# Side-chain substitutions in a minibinder against a catalase-related domain

The starting design was a 94-residue minibinder that rested its third and fourth helices on a catalase-related domain-containing protein from Bacteroidota. All structures and binding effects described here were computed, and however plausible, none was measured.

Target sequence: MTTVQQKITKPNDFKQAGDFYRSLSETDKASLIKNLSGDLAAVKNKDVARKMVGYFYLADADYGTRLAKALNFSREEVEALFRK

Starting binder sequence: SELRELFRKLVATGMKKKAVDEFLEEIRKKIDKKKKDKDAEEAEEKYDEIKALLKIMSRAFQRGSSGNPPPGKQSKAVQQVFEAVLDQFLDLLD

Here is the predicted structure of the unmutated complex.
């Protein structure tokens, strides 16, 4: 019998990314969103940009929501990515 | 896996252009091999996403480098999301 928990956790999953985001101060979150949304705005393929916002949303809803607002993506556009 | 280790080395270089190019080349090789099996369109879309994430990570690392670069909270926040995306992608390739 083993008590190892390796088989029930995924390394580098979205939960880990969300935990880190939630550990940031509000000042750090605001700075992150400003810089990251600027980088995402430069992505020429908007389908890719929306998908990437969706990945940040999977990590944490506030993370993705702030990015979507900064990029003027509709809530419906971003939410549609999660139905896959 | 081999790609995960290559990715860790890429991050350790601070996302230098040569290391990014080498990583993308390895991803492209695996995608080209996979095209003949199934879902080539899904693999190409994932490749486009990986390229965009790497560019964004590189920019985040460069922001941290201007004064004295810790890899910074911003680069780590982006890197962890990318690692989760990469894990999904590697399941398709490995």
């Amino acid at each position: 019998m083993t008590t190892v928990q390796q088989k029930i956790t995924k390394p580098n999953d979205f939960k880990q990314a969300g935990d880190f985001y939630r550990s940031l101060s509000e000042t750090d979150k605001a700075s992150l969103i400003k810089n990251l949304s600027g980088d995402l705005a430069a992505v020429k393929n908007k389908d890719v940009a929306r998908k990437m916002v969706g990945y940040f949303y999977l990590a944490d809803a506030d993370y993705g929501t702030r990015l979507a607002k900064a990029l003027n993506f509709s809530r419906e556009e971003v939410e549609a990515l999660f139905r896959k | 896996s081999e790609l995960r280790e290559l990715f860790r080395k890429l991050v350790a270089t601070g996302m230098k252009k040569k290391a990014v190019d080498e990583f993308l080349e390895e991803i492209r090789k695996k995608i080209d091999k996979k095209k003949k099996d199934k879902d080539a369109e899904e693999a190409e879309e994932k490749y486009d996403e990986i390229k965009a994430l790497l560019k964004i990570m590189s920019r985040a690392f460069q922001r941290g480098s201007s004064g004295n670069p810790p890899p910074g909270k911003q680069s780590k926040a982006v890197q962890q999301v990318f690692e989760a995306v990469l894990d999904q992608f590697l399941d398709l390739l490995d």

Binder helix 3 lay across the target's Met52 and Tyr55 and formed salt bridges with its Lys51 and Asp39. Helix 4 ran from the target's Asp28 and Leu32 along an aromatic surface formed by Phe20, Phe56 and Phe14. Each variant introduced substitutions into the best design so far and was compared with it.

## Arg59Trp, Gln74Met and Val81Ala

Binder Arg59 had formed a salt bridge with target Asp39, Gln74 had hydrogen-bonded to target Ser31 and Asn35, and Val81 had packed against target Tyr55 and Phe56. With all three replaced, predicted affinity was far lower. Trp59 lay against the target's Asp39, Ala42 and Val43, Met74 touched only its Leu32, and Ala81 no longer reached its Tyr55. The combined loss of polar bonds and aromatic contact probably outweighed the new packing.

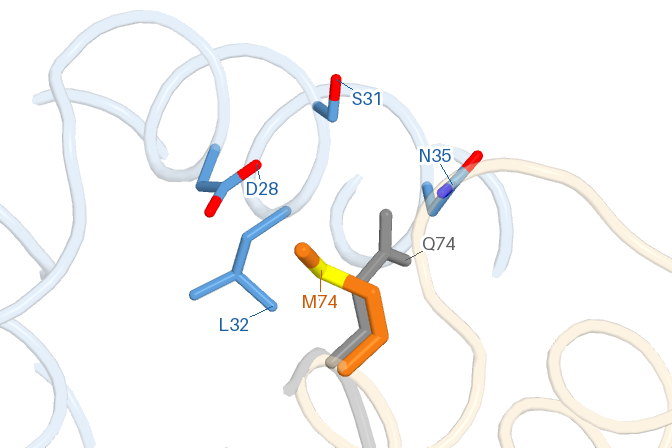
Gln74Met near target Ser31, Leu32 and Asn35, with the old side chain gray, the new one orange and target residues blue. Here and below, any dashes link polar atoms that lie close in one sampled model; some don't hold up in repeat predictions, and the text doesn't count them.

## Glu49Asp, Leu53Phe and Arg63Ala

On helix 3, Glu49 had bonded to target Lys51 and Tyr55, Leu53 had touched target Met52, and Arg63 had paired with target Asp39. The substitutions left predicted affinity about the same, and were not kept. Asp49 preserved its polar bonds and Phe53 extended to the target's Tyr55 and Phe56, whereas Ala63 made no lasting contact. Better aromatic packing may have offset the missing salt bridge.

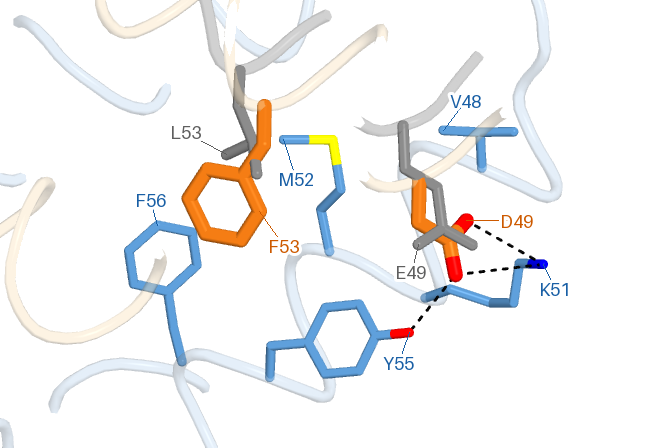
Glu49Asp and Leu53Phe beside target Lys51, Met52, Tyr55 and Phe56.

## Lys73Glu, Gln74Ala and Lys76Arg

Both binder lysines had rested on target Phe20, with Lys73 also pairing with target Asp28, while Gln74 supplied its hydrogen bonds. The variant was expected to bind about as well as the starting design, which remained the best. Glu73 put a like charge near target Asp28 and Ala74 only grazed target Leu32, but Glu73 and Arg76 still covered target Phe20. The original polar bonds here therefore seemed dispensable.

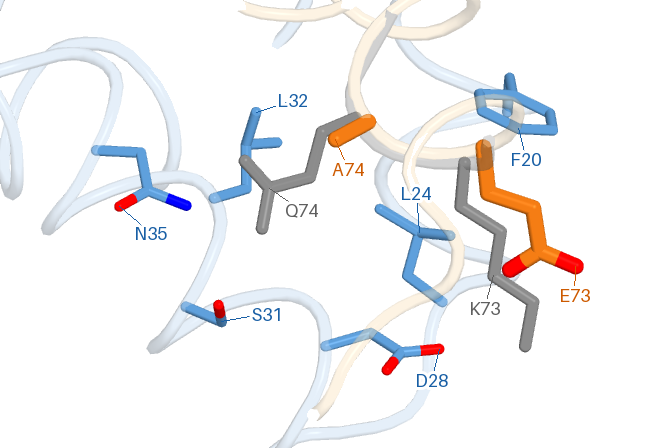
Lys73Glu and Gln74Ala with target Phe20, Asp28, Leu32 and Asn35.

## Val81Phe, Glu83Asp and Ala84Ser

Val81 had sat on the target's Tyr55 and Phe56, Glu83 against its Asn12, and Ala84 against its Asp13 and Phe14, with a backbone hydrogen bond to Asn12. Together these substitutions were expected to hurt. Phe81 reached more widely, including target Ala59 and Tyr63, but the contacts with target Asn12 disappeared, as did binder Arg59's salt bridge. The large ring may have disturbed the seating of the helices.

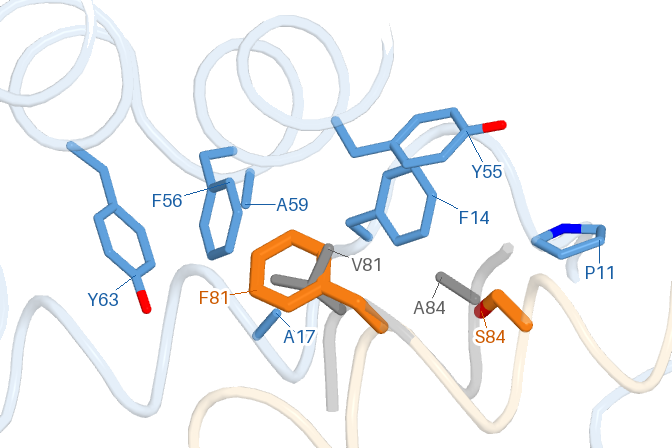
Val81Phe and Ala84Ser among target Phe14, Ala17, Tyr55 and Phe56.

## Gln74Asp, Val85Ala and Asp87Ser

Besides hydrogen-bonding Gln74, this variant replaced Val85, which had touched target Phe14 and Tyr55, and Asp87, which had brushed target Asn12. Predicted affinity hardly moved, and the starting design was retained. Asp74 still bonded to target Asn35. Ala85 lost target Phe14, but binder Gln88 came to rest on that ring, perhaps compensating.

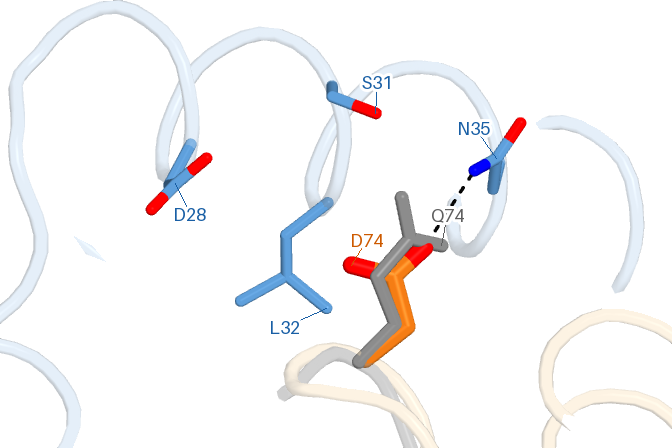
Gln74Asp beside target Ser31, Leu32 and Asn35.

## Lys46Met, Glu49Tyr and Val81Leu

Binder Lys46, Glu49 and Val81 had all engaged target Tyr55, the first two through hydrogen bonds. Replacing them gave what was expected to be a weaker binder. Met46 lost contact, and Tyr49 bonded to the target backbone at Lys51 and Met52, giving up the salt bridge. Leu81 gained the target's Phe14 and Ala17 but left its Tyr55. A looser hold on that tyrosine was a plausible cause.

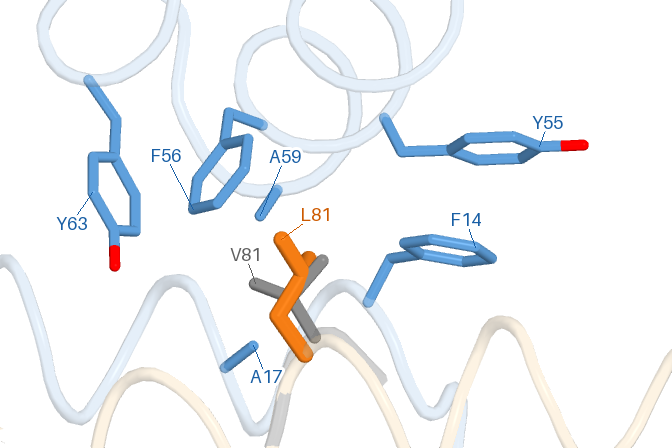
Val81Leu with target Phe14, Ala17, Tyr55 and Phe56.

## Leu53Ile, Val78Asp and Ala84Met

Leu53 had packed on the target's Met52, Val78 on its Leu36, and Ala84 on its Asp13 and Phe14. This combination was expected to hurt greatly. The binder shifted, with Ile53 still on target Met52, Met84 reaching target Tyr55 and Phe56, and Asp78 making no stable contact. A carboxylate is costly to bury against leucine, which may have displaced the helix, as may the added bulk of methionine.

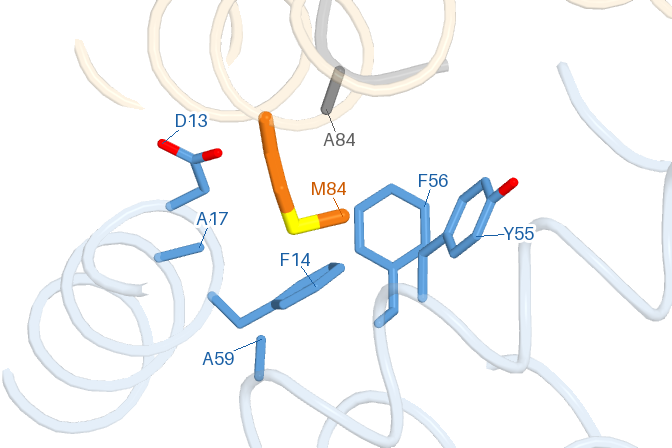
Ala84Met near target Phe14, Tyr55 and Phe56, with the old binder laid onto the new pose.

## Ile56Met, Ala60Ile and Val81Ile

Ile56 had touched the target's Asp39, Leu40 and Met52, Ala60 had made no regular contact, and Val81 had lain on its Tyr55 and Phe56. The variant was expected to be a stronger binder and became the best design so far. Ile81 kept both rings and added target Phe14 and Ala17, plausibly filling the site while preserving valine's branched shape. Met56 gave up target Met52, Ile60 skimmed target Asp39, and binder Arg59 bonded to that aspartate's backbone. No substitution could be credited alone.

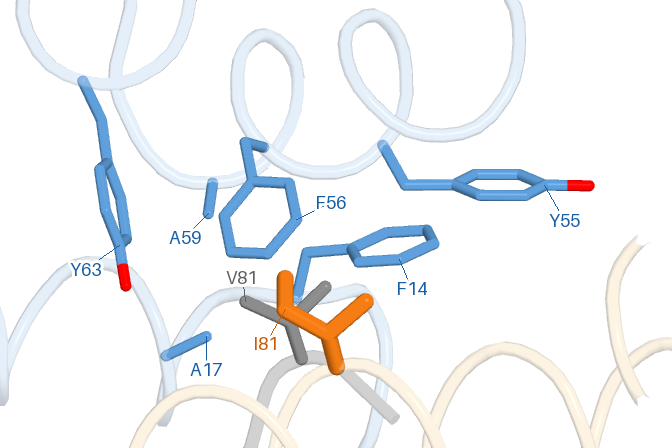
Val81Ile among target Phe14, Ala17, Tyr55 and Phe56.

## Arg63Leu, Lys73Gln and Asp91Glu

In the updated binder, Arg63, Lys73 and Asp91 had formed salt bridges with the target's Asp39, Asp28 and Lys10, respectively. Predicted affinity was much lower after their replacement. All of these bridges vanished, along with binder Arg59's backbone bond, and Gln73 touched only target Phe20. Since earlier variants had tolerated losing the bridge at either 63 or 73, the damage was probably cumulative.

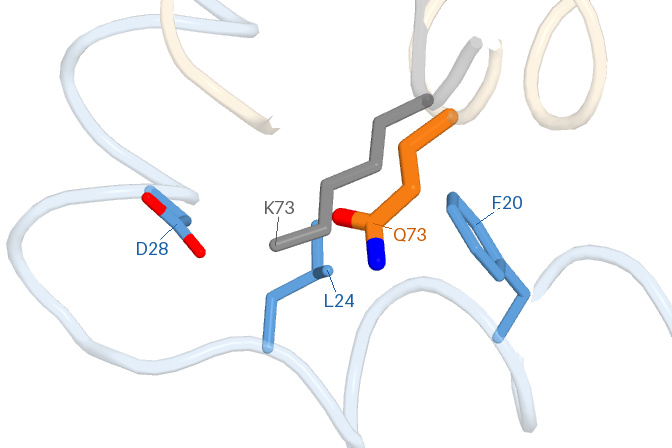
Lys73Gln beside target Phe20, Leu24 and Asp28.

## Asp48His, Ile60Gln and Gln74Met

Asp48 and Ile60 had only skirted the target's Val48 and Asp39, while Gln74 had packed against its Leu32 and Asn35. The three substitutions were expected to hurt. His48 stayed marginal and Met74 lost target Asn35. Gln60 hydrogen-bonded to target Asp39, but binder Arg59's backbone bond disappeared, so the new bond may have been a poor exchange.

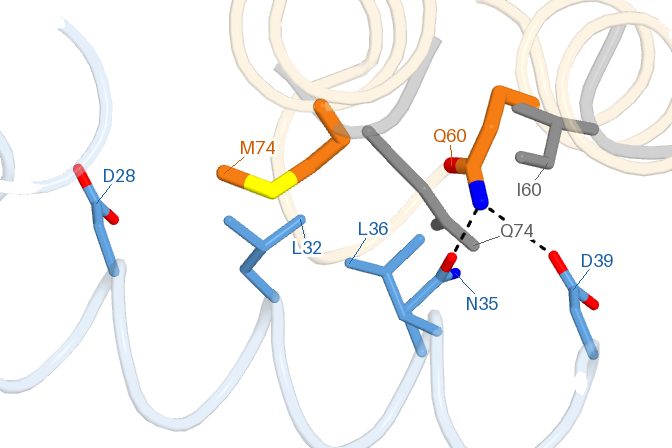
Gln74Met and Ile60Gln with target Leu32, Asn35 and Asp39.

## Ala52Asn, Ile81Val and Ala84Leu

Ala52 had rested on the target's Met52, Ile81 on its Phe14, Ala17, Tyr55 and Phe56, and Ala84 on its Asn12 and Phe14. The result was expected to be a weaker binder. Asn52 added target Val43, but Val81 withdrew from target Phe14 and Ala17, and Leu84 touched only target Phe14, which binder Val85 lost. Poorer packing around that ring was a likely contributor.

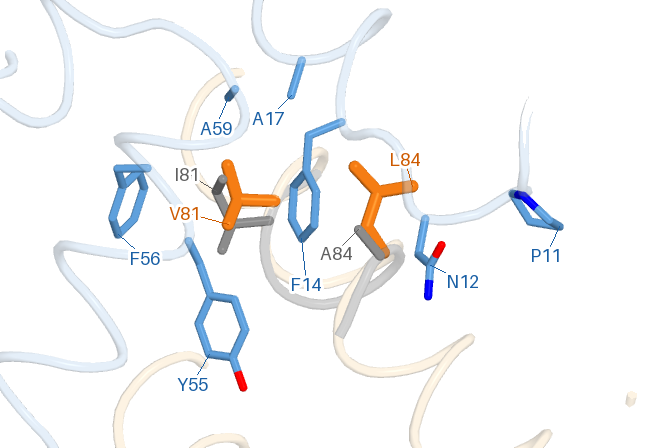
Ile81Val and Ala84Leu near target Asn12, Phe14, Ala17 and Phe56.

## Met56Asn, Arg59Asn and Asp91Gln

Met56 had covered the target's Asp39 and Leu40, Arg59 had bonded to its Asp39 backbone, and Asp91 had paired with its Lys10. With amides at all three positions, predicted affinity was lower. Asn56 lost target Leu40, Asn59 scarcely reached target Asp39, and Gln91 left the interface. The asparagines were probably too short, and a neutral glutamine could not sustain a salt bridge.

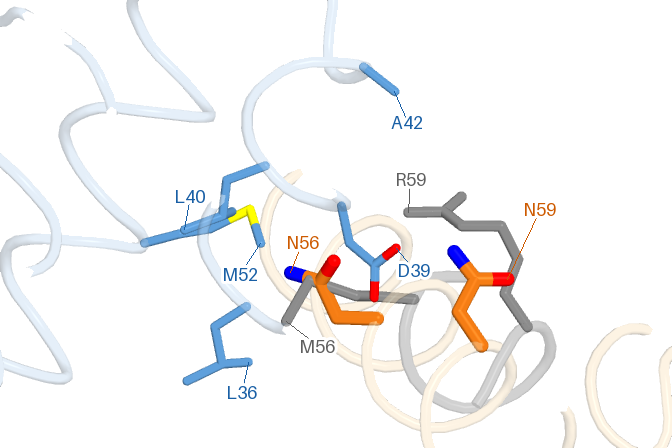
Met56Asn and Arg59Asn beside target Leu36, Asp39 and Leu40.

## Leu53Phe, Pro70Ser and Lys73Leu

Leu53 had touched only target Met52, Pro70 had sat in a loop without steady contact, and Lys73 had lain on target Phe20 and Leu24 while pairing with target Asp28. Predicted affinity was higher, and this variant became the best design so far. Phe53 added the target's Tyr55 and Phe56, and Leu73 packed against its Phe20, Leu24, Asp28 and Leu32. Ser70 stayed clear. Broader hydrophobic packing probably outweighed the lost salt bridge, though the substitutions were not tested separately.

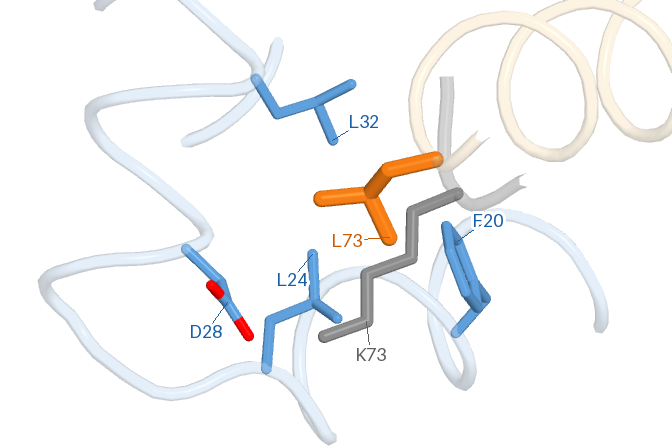
Lys73Leu among target Phe20, Leu24, Asp28 and Leu32.

## Glu49Asp, Arg63Tyr and Ala84Leu

Glu49 had lain against the target's Lys51 and bonded to its Tyr55, Arg63 had paired with its Asp39, and Ala84 had touched its Asp13 and Phe14. These changes were expected to hurt. Asp49 gained a salt bridge to target Lys51, but binder Tyr63 found no stable partner. Leu84 kept alanine's contacts, yet binder Leu73 lost target Leu24 and Leu32, suggesting that the extra bulk may have nudged helix 4.

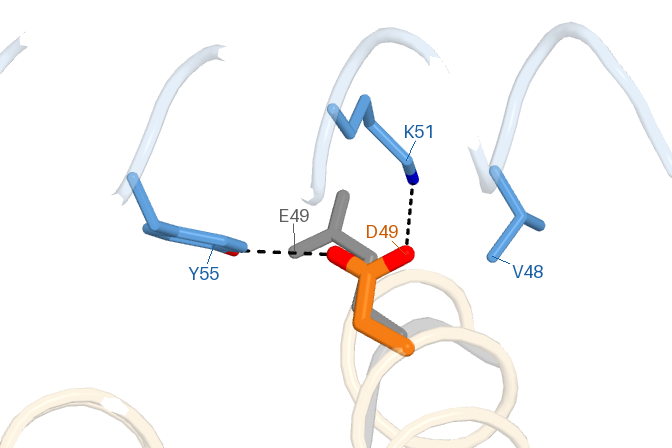
Glu49Asp beside target Val48, Lys51 and Tyr55.

## Lys46Arg, Ala77Val and Ile81Arg

Lys46 had hydrogen-bonded to the target's Tyr55, Ala77 had fitted against its Phe20 and Leu32, and Ile81 had occupied the site beside its Phe56. The variant was expected to be a far weaker binder. No reliable binding arrangement emerged, so new contacts could not be assigned. Arginine's charge was probably ill suited to the aromatic site, and valine may have crowded position 77.

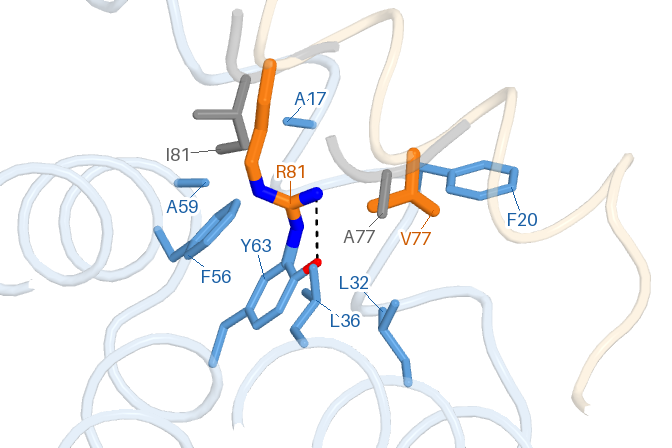
Ile81Arg and Ala77Val with target Phe20, Leu32, Phe56 and Tyr63.

## Lys35Arg, Gly72Ile and Gln74Ala

The binder's loop residues Lys35 and Gly72 had made no persistent contact, while Gln74 had touched target Asn35 and Leu36. Predicted affinity was essentially unchanged, and the substitutions were not carried forward. The loop positions stayed out of contact and Ala74 only brushed the target, again suggesting that the glutamine contributed little.

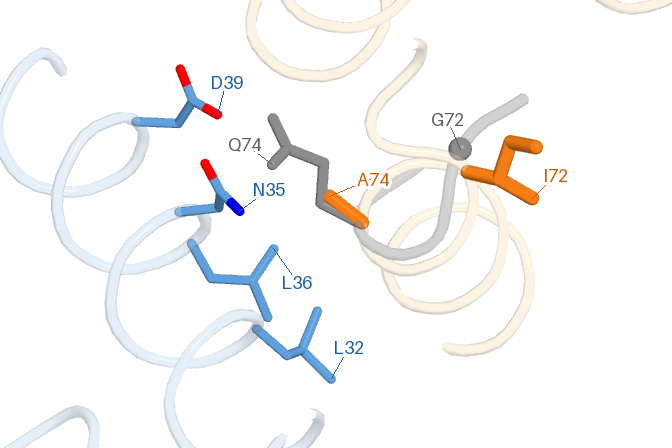
Gln74Ala and Gly72Ile near target Leu32, Asn35 and Leu36.

## Asp48Leu, Arg59His and Ala84Tyr

Asp48 had grazed the target's Val48, Arg59 had bonded to its Asp39 backbone, and Ala84 had adjoined its Asp13 and Phe14. Predicted affinity was lower for this variant. Leu48 remained peripheral and His59 lost the bond. Tyr84 kept alanine's partners, but binder Val85 and Gln88 came away from target Phe14. The shorter reach at 59 and crowding at 84 could both have contributed.

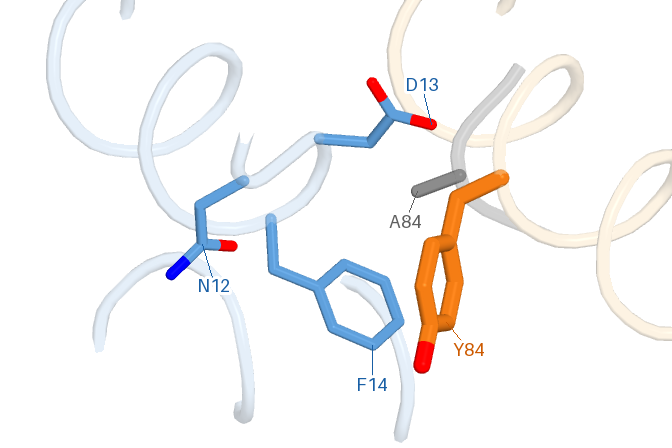
Ala84Tyr beside target Asn12, Asp13 and Phe14.

## Asp48Thr, Gln80Glu and Ala84Glu

Asp48 had lain at the edge of the target's Val48, Gln80 on its Ala17 and Phe20, and Ala84 on its Asp13 and Phe14. The substitutions were expected to hurt severely. The binder could not be placed with confidence. The glutamates would have faced a largely nonpolar surface, with Glu84 also near target Asp13, so burial of charge and repulsion were plausible causes.

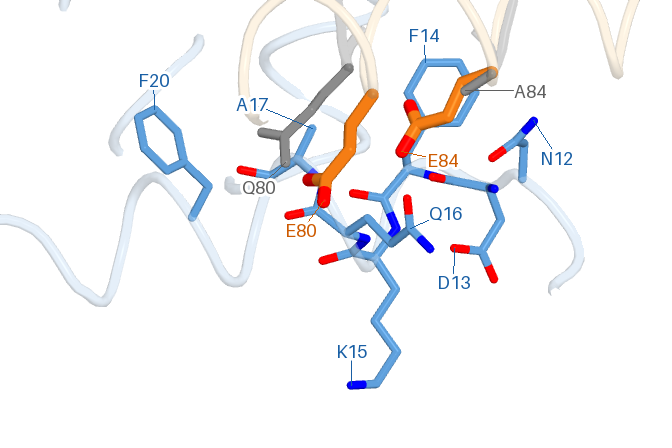
Ala84Glu and Gln80Glu near target Asp13, Phe14, Ala17 and Phe20, with the variant laid onto the earlier design's pose.

## Glu49Ser, Ala52Arg and Leu73Gln

Glu49 had engaged the target's Lys51 and Tyr55, Ala52 its Met52, and Leu73 the patch around its Phe20 and Leu24. Predicted affinity was far lower, and the position of the binder was uncertain. Arginine may have been too large for the space against target Met52, while serine and glutamine would have offered less reach and less hydrophobic surface, respectively.

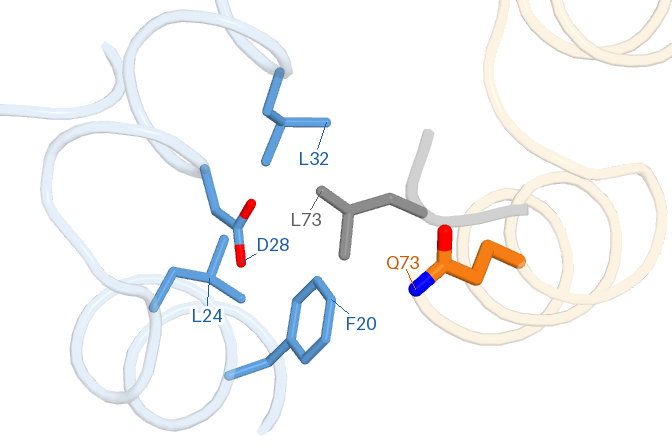
Leu73Gln near target Phe20, Leu24, Asp28 and Leu32, with the variant laid onto the earlier design's pose.

## What the predictions favored at this target

The best design overall carried Leu53Phe, Ile56Met, Ala60Ile, Pro70Ser, Lys73Leu and Val81Ile. It was expected to be a stronger binder than the starting design, and its interface was modelled with confidence.

Final binder sequence: SELRELFRKLVATGMKKKAVDEFLEEIRKKIDKKKKDKDAEEAEEKYDEIKAFLKMMSRIFQRGSSGNPSPGLQSKAVQQIFEAVLDQFLDLLD

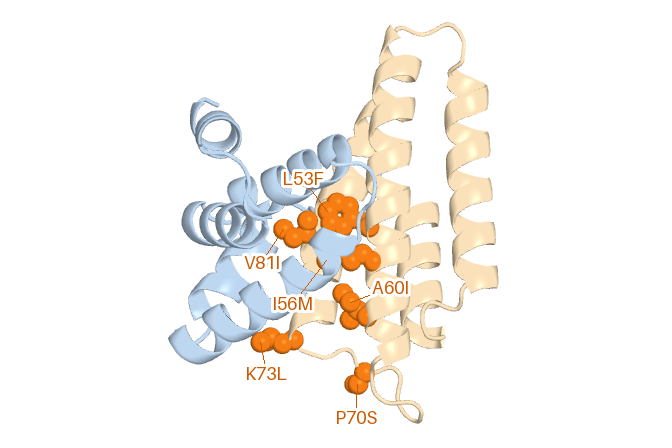
The final complex, with the target pale blue, the binder pale orange and side chains that differ from the start as orange spheres.

Although substitutions were only tested in groups, the predictions favored closely fitted hydrophobic side chains. Isoleucine at binder position 81 and phenylalanine at 53 covered the target's aromatic surface around Phe14, Tyr55 and Phe56. Leucine at 73 suited the target's Phe20, Leu24 and Leu32, and a nonpolar residue at 56 covered its Leu40. Alanine was favored at 52, 77 and especially 84, where every variant with a larger residue had lower predicted affinity.

Around this core, the predictions favored an acidic residue at binder position 49 for target Lys51 and Tyr55, with Lys46 also bonding to that tyrosine. Target Asp39 was best served by arginine at 59 and, less clearly, at 63. Position 74 tolerated alanine or aspartate, though both methionine variants fared worse. The changes to avoid were new charges facing the nonpolar surface at 52, 78, 80, 81 or 84, added bulk at the alanine positions, and the removal of several salt bridges at once.